# Nanobody substitutions against a short subunit dehydrogenase

The site on this short subunit dehydrogenase from Pseudomonadota posed a problem of mixed chemistry. Its largely helical surface set arginines and acidic side chains among leucines, isoleucines and small residues, so a binder had to cover nonpolar patches while accommodating charges of both signs.

Target sequence: MSINGKVVLVTGAGQGIGRGIALRLARDGADIALVDLNDDKIKLVAEEVKALGRRAITIKADISVREEVFAAVNEAEKQLGGFDVIVNNAGISQTKNLLSVTSRK

Starting nanobody (VHH): QVQLQESGGGLVQPGGSLRLSCAASGDISRFDMMGWYRQSPGKQRELVATILSDGTAHHVYSVKGRFTISRENAKNAWYLQMNSLKPEDTGVYYCHAPTFGTDESWGQGTQVTVSS

Structure prediction before any mutation:
């Protein structure tokens, strides 16, 4: 599946596997919304995504709190023009399956 | 496992130059992206510059035109040429090769101090 031109939201994106997924997806042409409790870490990952030539936004959110998940999704839609995929690396999916692709609205 | 070692830091006056080196213990051709990062006192670690395997380089705005990242595959090394140094460039500089998934290790870094 081609990820080029997609908008992807990645949870747990500040370190470890989530950071690696975000950077790989960015290399493959995706714009990334980076979600993590640690704002400083996702700011660094955002700069790495931008160095790969893609757009990135950072969203500090506790994904165990439903309202924060909805806010993060809404903010990603506003700033990146929608999203196609949610990668739930933080172990809890509140909205969509890990690594699934959805149609943009 | 490839080990990375930074060197070339030191004390310089404003306006001076330094060249940082990042030596690898193994073949660097397997890394798609390499970067220089820095951590200033009291601040979080930040990206300074990146270079891709095809030689494409990106520099953050604060160092654009003053710093140049490069790589030399034959020597398994990366470099950061730092010109027109300013006091705000003071910090510990790290080389780091982001890899898919898991690499959270950082070396000791090399200290750069810019002061009159």
């Amino acid at each position: 599946m081609s990820i080029n031109g997609k908008v992807v939201l990645v949870t747990g994106a500040g370190q470890g596997i989530g950071r690696g997924i975000a950077l790989r997806l960015a290399r493959d042409g995706a714009d990334i919304a980076l979600v993590d409790l640690n704002d400083d870490k996702i700011k660094l990952v955002a700069e790495e995504v931008k160095a790969l030539g893609r757009r990135a936004i950072t969203i500090k959110a506790d994904i165990s709190v439903r309202e924060e998940v909805f806010a993060a999704v809404n903010e990603a839609e506003k700033q990146l023009g929608g999203f196609d995929v949610i990668v739930n690396n933080a172990g809890i999916s509140q909205t969509k399956n890990l690594l699934s692709v959805t149609s943009r609205k | 496992q490839v080990q990375l070692q930074e060197s070339g830091g030191g004390l310089v006056q404003p306006g001076g130059s330094l060249r940082l080196s990042c030596a690898a213990s193994g073949d660097i051709s397997r890394f798609d992206m390499m970067g220089w990062y820095r951590q200033s006192p009291g601040k979080q670690r930040e990206l300074v510059a990146t270079i891709l395997s095809d030689g494409t380089a990106h520099h953050v705005y604060s160092v654009k035109g003053r710093f140049t990242i490069s790589r030399e595959n034959a020597k398994n090394a990366w470099y950061l040429q730092m010109n027109s140094l300013k006091p705000e460039d003071t910090g510990v500089y790290y080389c780091h090769a982001p890899t898919f998934g898991t690499d959270e290790s950082w070396g000791q870094g090399t200290q750069v101090t810019v002061s009159s």

Residues were numbered sequentially along each chain, without an antibody numbering scheme. All structures were models, and every statement about binding was a prediction drawn from them rather than a measurement.

In the starting model, the binder's CDR3 lay along the target stretch from Q15 to R24, and its D32 formed a salt bridge with target R27. Binder framework residues Y37, Q44 and L47 met target D40, L44, E47 and E48, while CDR2 touched target A51 and L52. Each mutant was built on the running best, initially this design. Substitutions always refer to the binder.

## D32Q, T50F and G101R

One would expect this mutant to bind far more weakly than the running best. It could not be placed reliably on the target. D32Q removed the charge that paired with target R27, T50F put a ring against target A51, and G101R added bulk where glycine had grazed target G16, I17 and G20. Any of these could have been responsible.

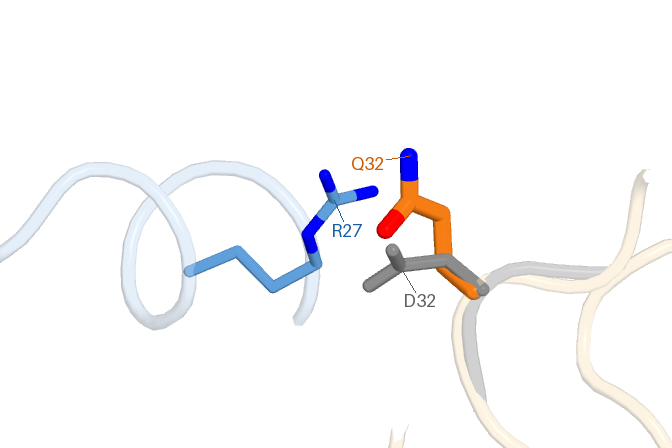
D32Q near target R27, with the mutant overlaid on the earlier pose, the old side chain gray, the new one orange and target residues blue. The close-ups each come from a single predicted structure, whose polar contacts are dashed; the description keeps to bonds found in a majority of the models.

## D32N, P98L and E104L

Predicted binding was greatly diminished by this set, and no dependable pose emerged. N32 lacked the charge for the salt bridge to target R27, and L104 had no side-chain group to replace glutamate's hydrogen bond to the target G16 backbone. P98L also changed the residue resting against target R19 and L23.

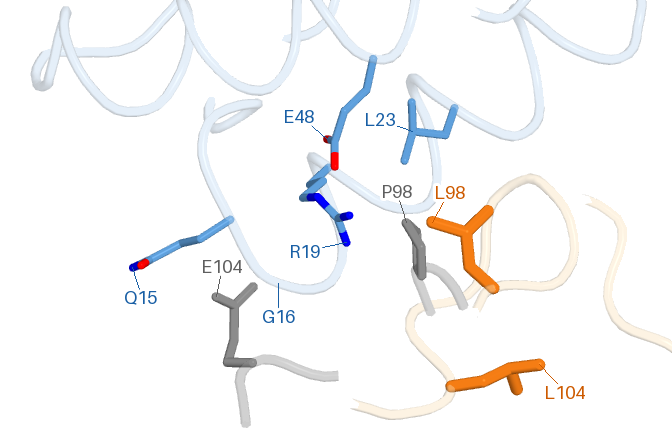
P98L and E104L with target Q15, G16, R19, L23 and E48.

## M33L, H58R and P98L

This mutant's predicted binding was judged far worse than that of the running best. The original residues had touched target L52, A51, and R19 with L23, respectively. With no trustworthy model of the new complex, the loss could not be traced to any one substitution.

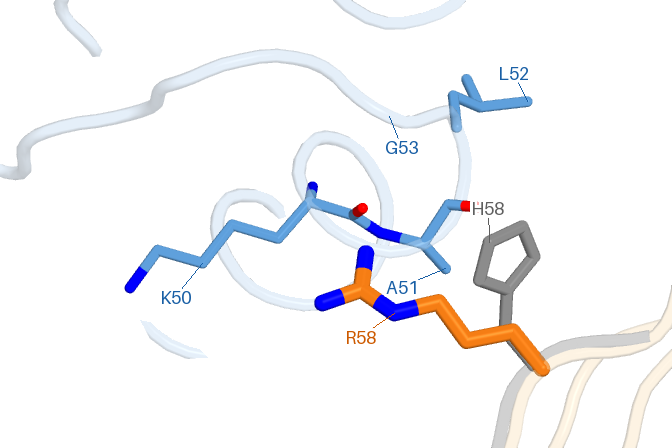
H58R overlaid on the earlier pose, beside target K50, A51, L52 and G53.

## D32W, T50N and D103P

With these substitutions in place, the target was predicted to be engaged far worse. The pose was uncertain. Tryptophan replaced the acidic partner of target R27, asparagine made the contact with target A51 more polar, and proline constrained CDR3 where D103 had skimmed target R19.

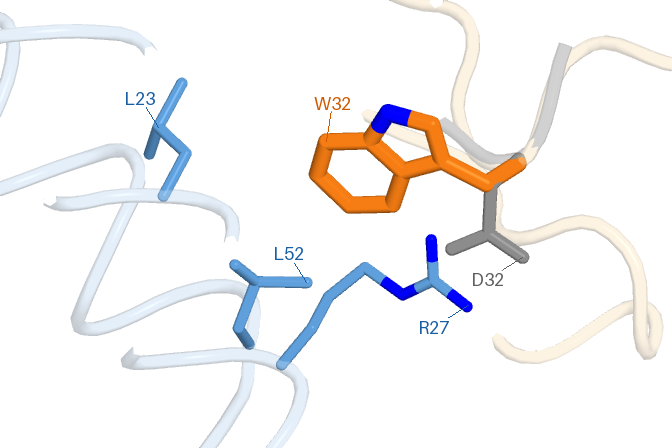
D32W overlaid on the earlier pose, with target L23, R27 and L52.

## M33I

The M33I mutant was expected to bind far more weakly than the running best. Methionine had rested against target L52, whereas the mutant found no reliable placement. Both side chains are hydrophobic, so shape may have mattered: isoleucine is shorter and branches next to the backbone.

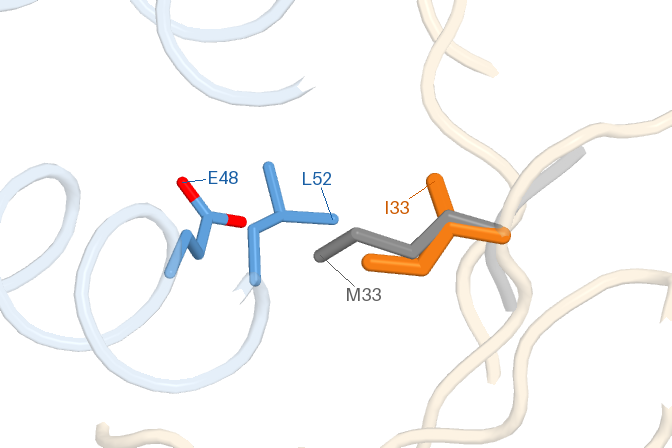
M33I overlaid on the earlier pose, near target E48 and L52.

## D32E, L52F and F100L

Modelled binding fell sharply with this combination, which yielded no credible pose. E32 kept the charge facing target R27 but lengthened its reach, F52 enlarged the side chain against target L52, and L100 removed the ring covering target G20, I21 and R24. Conserving broad chemical character was not enough.

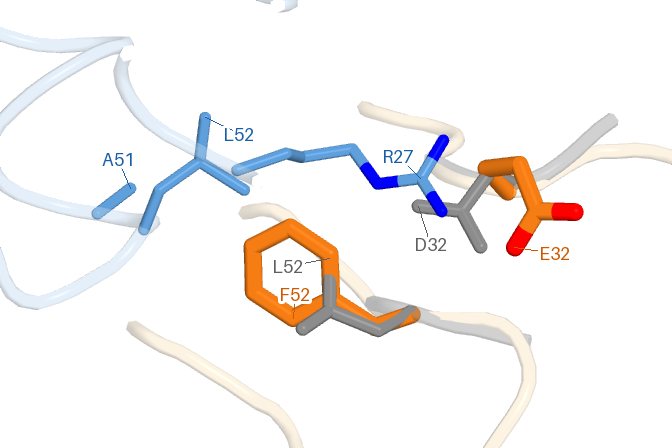
D32E and L52F overlaid on the earlier pose, with target R27, A51 and L52.

## P98R, F100S and E104D

Set against the running best, this mutant was judged a far worse binder by prediction. Its position on the target was unresolved. Plausible liabilities included a positive charge next to target R19, the loss of the ring over target G20, I21 and R24, and a shorter reach toward the target G16 backbone.

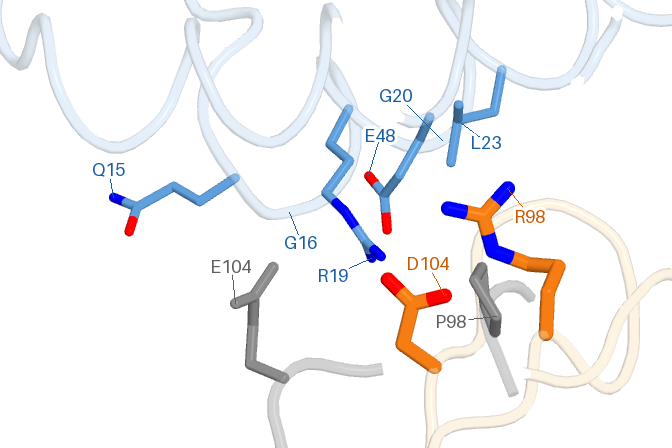
P98R and E104D overlaid on the earlier pose, with target Q15, G16, R19, G20, L23 and E48.

## P98D

With P98D in place, the target was predicted to be engaged far better than by the running best. Proline had only lain against target R19 and L23, whereas aspartate formed a salt bridge with R19. Binder F100 also gained contacts with target L23, R27 and L52, while binder M33 lost its contact with that leucine. The charge pair was the likely source of the gain, perhaps helped by a loop freed from proline's constraint. This mutant became the running best.

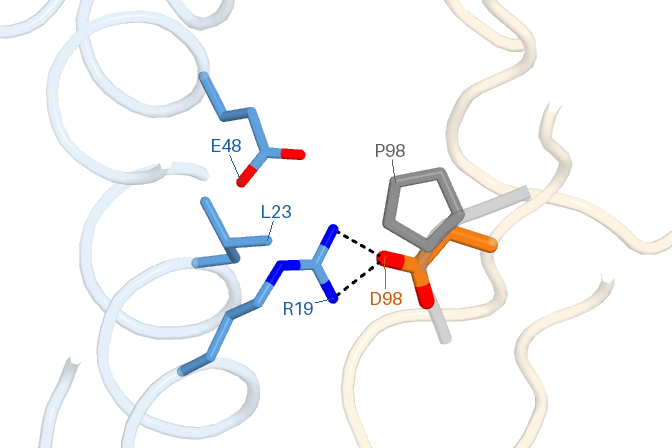
P98D with target R19, L23 and E48.

## R30S, F100Y and T102P

One would expect this mutant to bind more tightly than the running best. Position 30 made no steady contact before or after. Y100 kept the ring's contacts with target L23, R24 and R27, giving up target L52 and reaching G20. P102 settled against target I17, a suitably nonpolar partner, where threonine had made no lasting contact.

Elsewhere, binder L52 met target R27, binder D54 formed a salt bridge with it, and binder E104 lay against target R19, while binder T50 left target A51. No substitution could be credited alone, and all three were carried into the new running best.

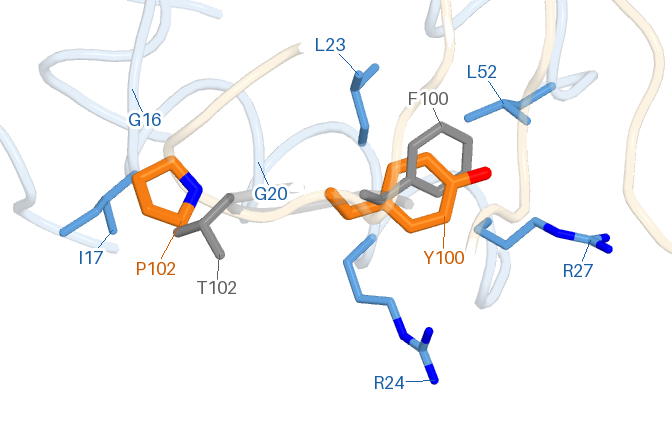
F100Y and T102P with target G16, I17, G20, L23, R24, R27 and L52.

## D98Y

Predicted binding was greatly diminished by D98Y. Tyrosine touched target L23, but the salt bridge to target R19 disappeared and the pose shifted. Binder L52 and D54 both lost target R27, binder M33 moved from target E48 to L52, and binder T50 returned to target A51. Nonpolar contact apparently could not replace the charge pair.

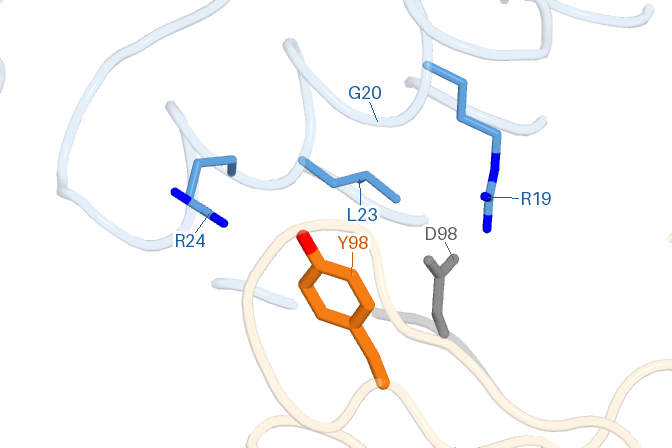
D98Y with target R19, G20, L23 and R24.

## M34L

The predicted binding of M34L was judged about equivalent to that of the running best. Neither side chain steadily touched the target, which probably explained the tolerance. New contacts from binder D32 to target R27 and from binder M33 to target L52 brought no clear benefit, and M34 was retained.

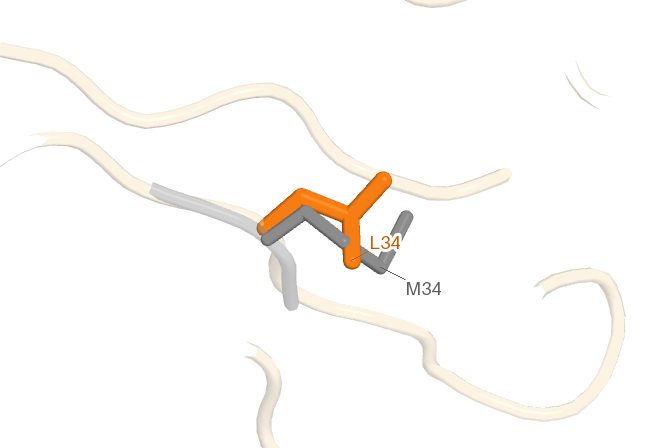
M34L, with no target residue close enough to be drawn.

## L52Y

With L52Y in place, modelled engagement was far worse than for the running best. The binder's leucine had fitted against target R27 and L52, and the tyrosine mutant had no convincing pose. The larger, rigid ring may not have fitted that space.

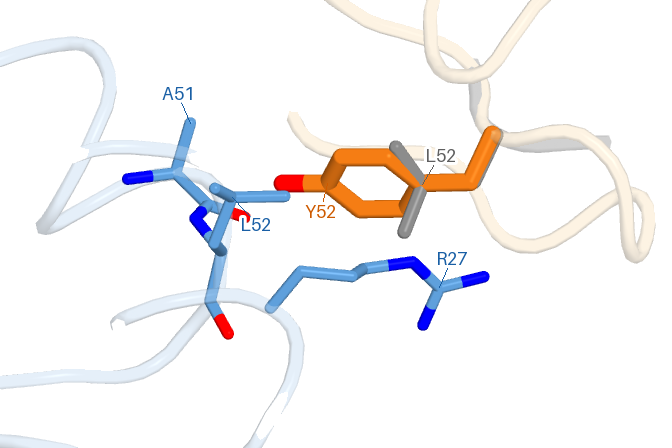
L52Y overlaid on the earlier pose, with target R27, A51 and L52.

## H58N

The H58N mutant was expected to bind far more weakly than the running best. Asparagine still touched target A51, as histidine had, and binder D32 gained contact with target R27. The contacts did not explain the loss.

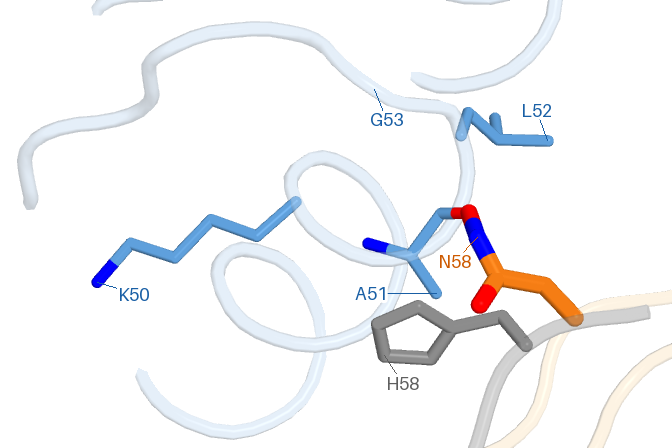
H58N with target K50, A51, L52 and G53.

## M33Q, H58N and Y100F

Computed binding was diminished by this set. Q33 only brushed target L52, whereas methionine had lain against target E48. N58 kept target A51, and F100 kept target L23, R24 and R27 but lost G20. Binder L52 and D54 also let go of target R27. The drop was smaller than for H58N alone, suggesting that the effects did not simply add.

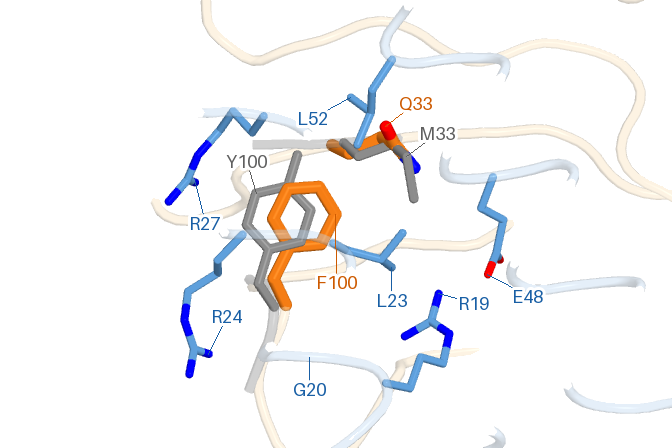
Y100F and M33Q with target R19, G20, L23, R24, R27, E48 and L52.

## D32Y, S53D and Y100D

This mutant's predicted binding was judged worse than that of the running best. Y32 traded a salt bridge with target R27 for contact with target R27 and L52. D100 formed its own bridge to R27 but gave up the ring's broad coverage, and D53 made no steady contact where serine had grazed that arginine.

Binder L52 and D54 lost target R27, binder E104 no longer lay against target R19, and binder D98 came close to the like-charged target E48. New contacts from binder M33 and V60, to target L52 and E47 respectively, evidently did not compensate.

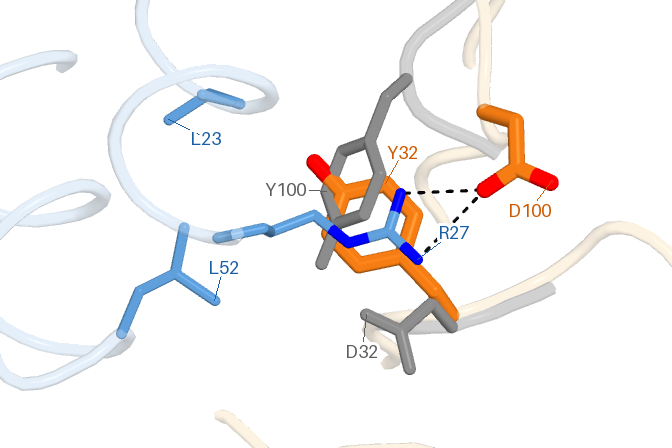
Y100D and D32Y with target L23, R27 and L52, the old binder overlaid on the new pose.

## L52I

With L52I in place, the target was predicted to be engaged far worse. Isoleucine scarcely reached target R27 and L52, both of which leucine had contacted well. The salt bridge from binder D54 to R27 was lost, as was binder M33's contact with target E48. Together with L52Y, this suggested a need for leucine's particular shape.

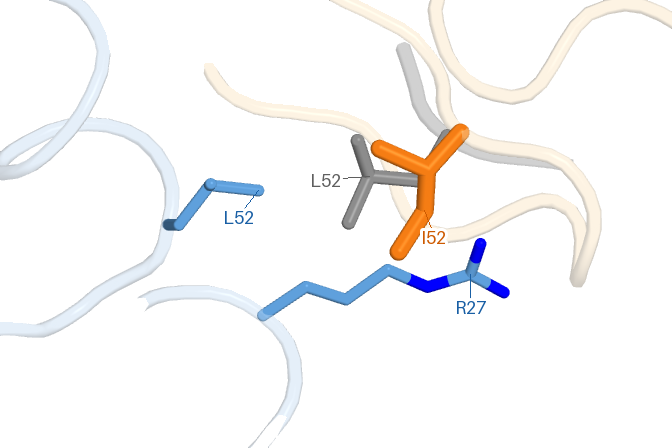
L52I with target R27 and L52.

## L52Y, D98E and Y100F

One would expect this mutant to bind far more weakly than the running best. No reliable pose was found. E98 lengthened the acid facing target R19, and F100 removed the hydroxyl from the ring over target G20, L23, R24 and R27. L52Y had been similarly damaging alone, so little could be inferred about the other substitutions.

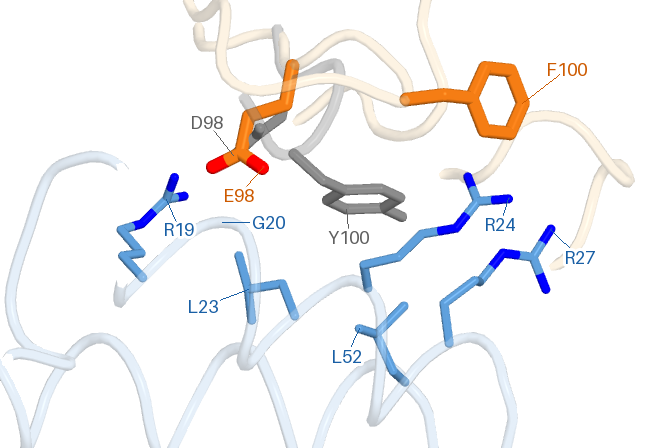
Y100F and D98E overlaid on the earlier pose, with target R19, G20, L23, R24, R27 and L52.

## The resulting design

The best design overall carried R30S, P98D, F100Y and T102P. Its interface was modelled with confidence, and its predicted binding was far better than that of the starting nanobody.

Final sequence: QVQLQESGGGLVQPGGSLRLSCAASGDISSFDMMGWYRQSPGKQRELVATILSDGTAHHVYSVKGRFTISRENAKNAWYLQMNSLKPEDTGVYYCHADTYGPDESWGQGTQVTVSS

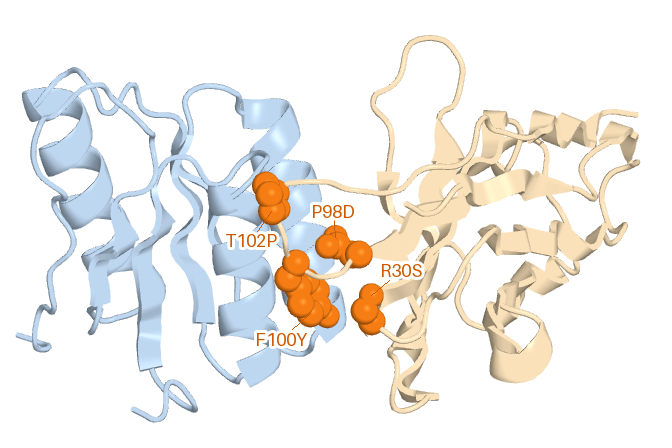
The whole final complex, with the target pale blue, the binder pale orange and side chains that differ from the start as orange spheres.

## What the target wanted from a binder

The predictions favored well-placed acids facing the target's arginines: binder D98 and E104 at R19, and binder D32 and D54 at R27. The evidence was clearest for aspartate at position 98, which was tested singly against both proline and tyrosine.

They also favored close-fitting side chains around those charges. Binder L52 suited target R27 and L52, while an aromatic ring at binder position 100 covered target G20, L23, R24 and R27. Binder P102 met target I17, although it and Y100 were only introduced together. Methionine at binder position 33 and histidine at 58 each outperformed the single replacement tried. Binder Y37, Q44 and L47 held the target surface from D40 to E48, with hydrogen bonds to both of those acids, but were never varied.

The predictions argued against isoleucine at binder positions 33 and 52, tyrosine at 52 and 98, and asparagine at 58. Replacing binder D32 or removing the ring at 100 also accompanied predicted losses, though always alongside other substitutions.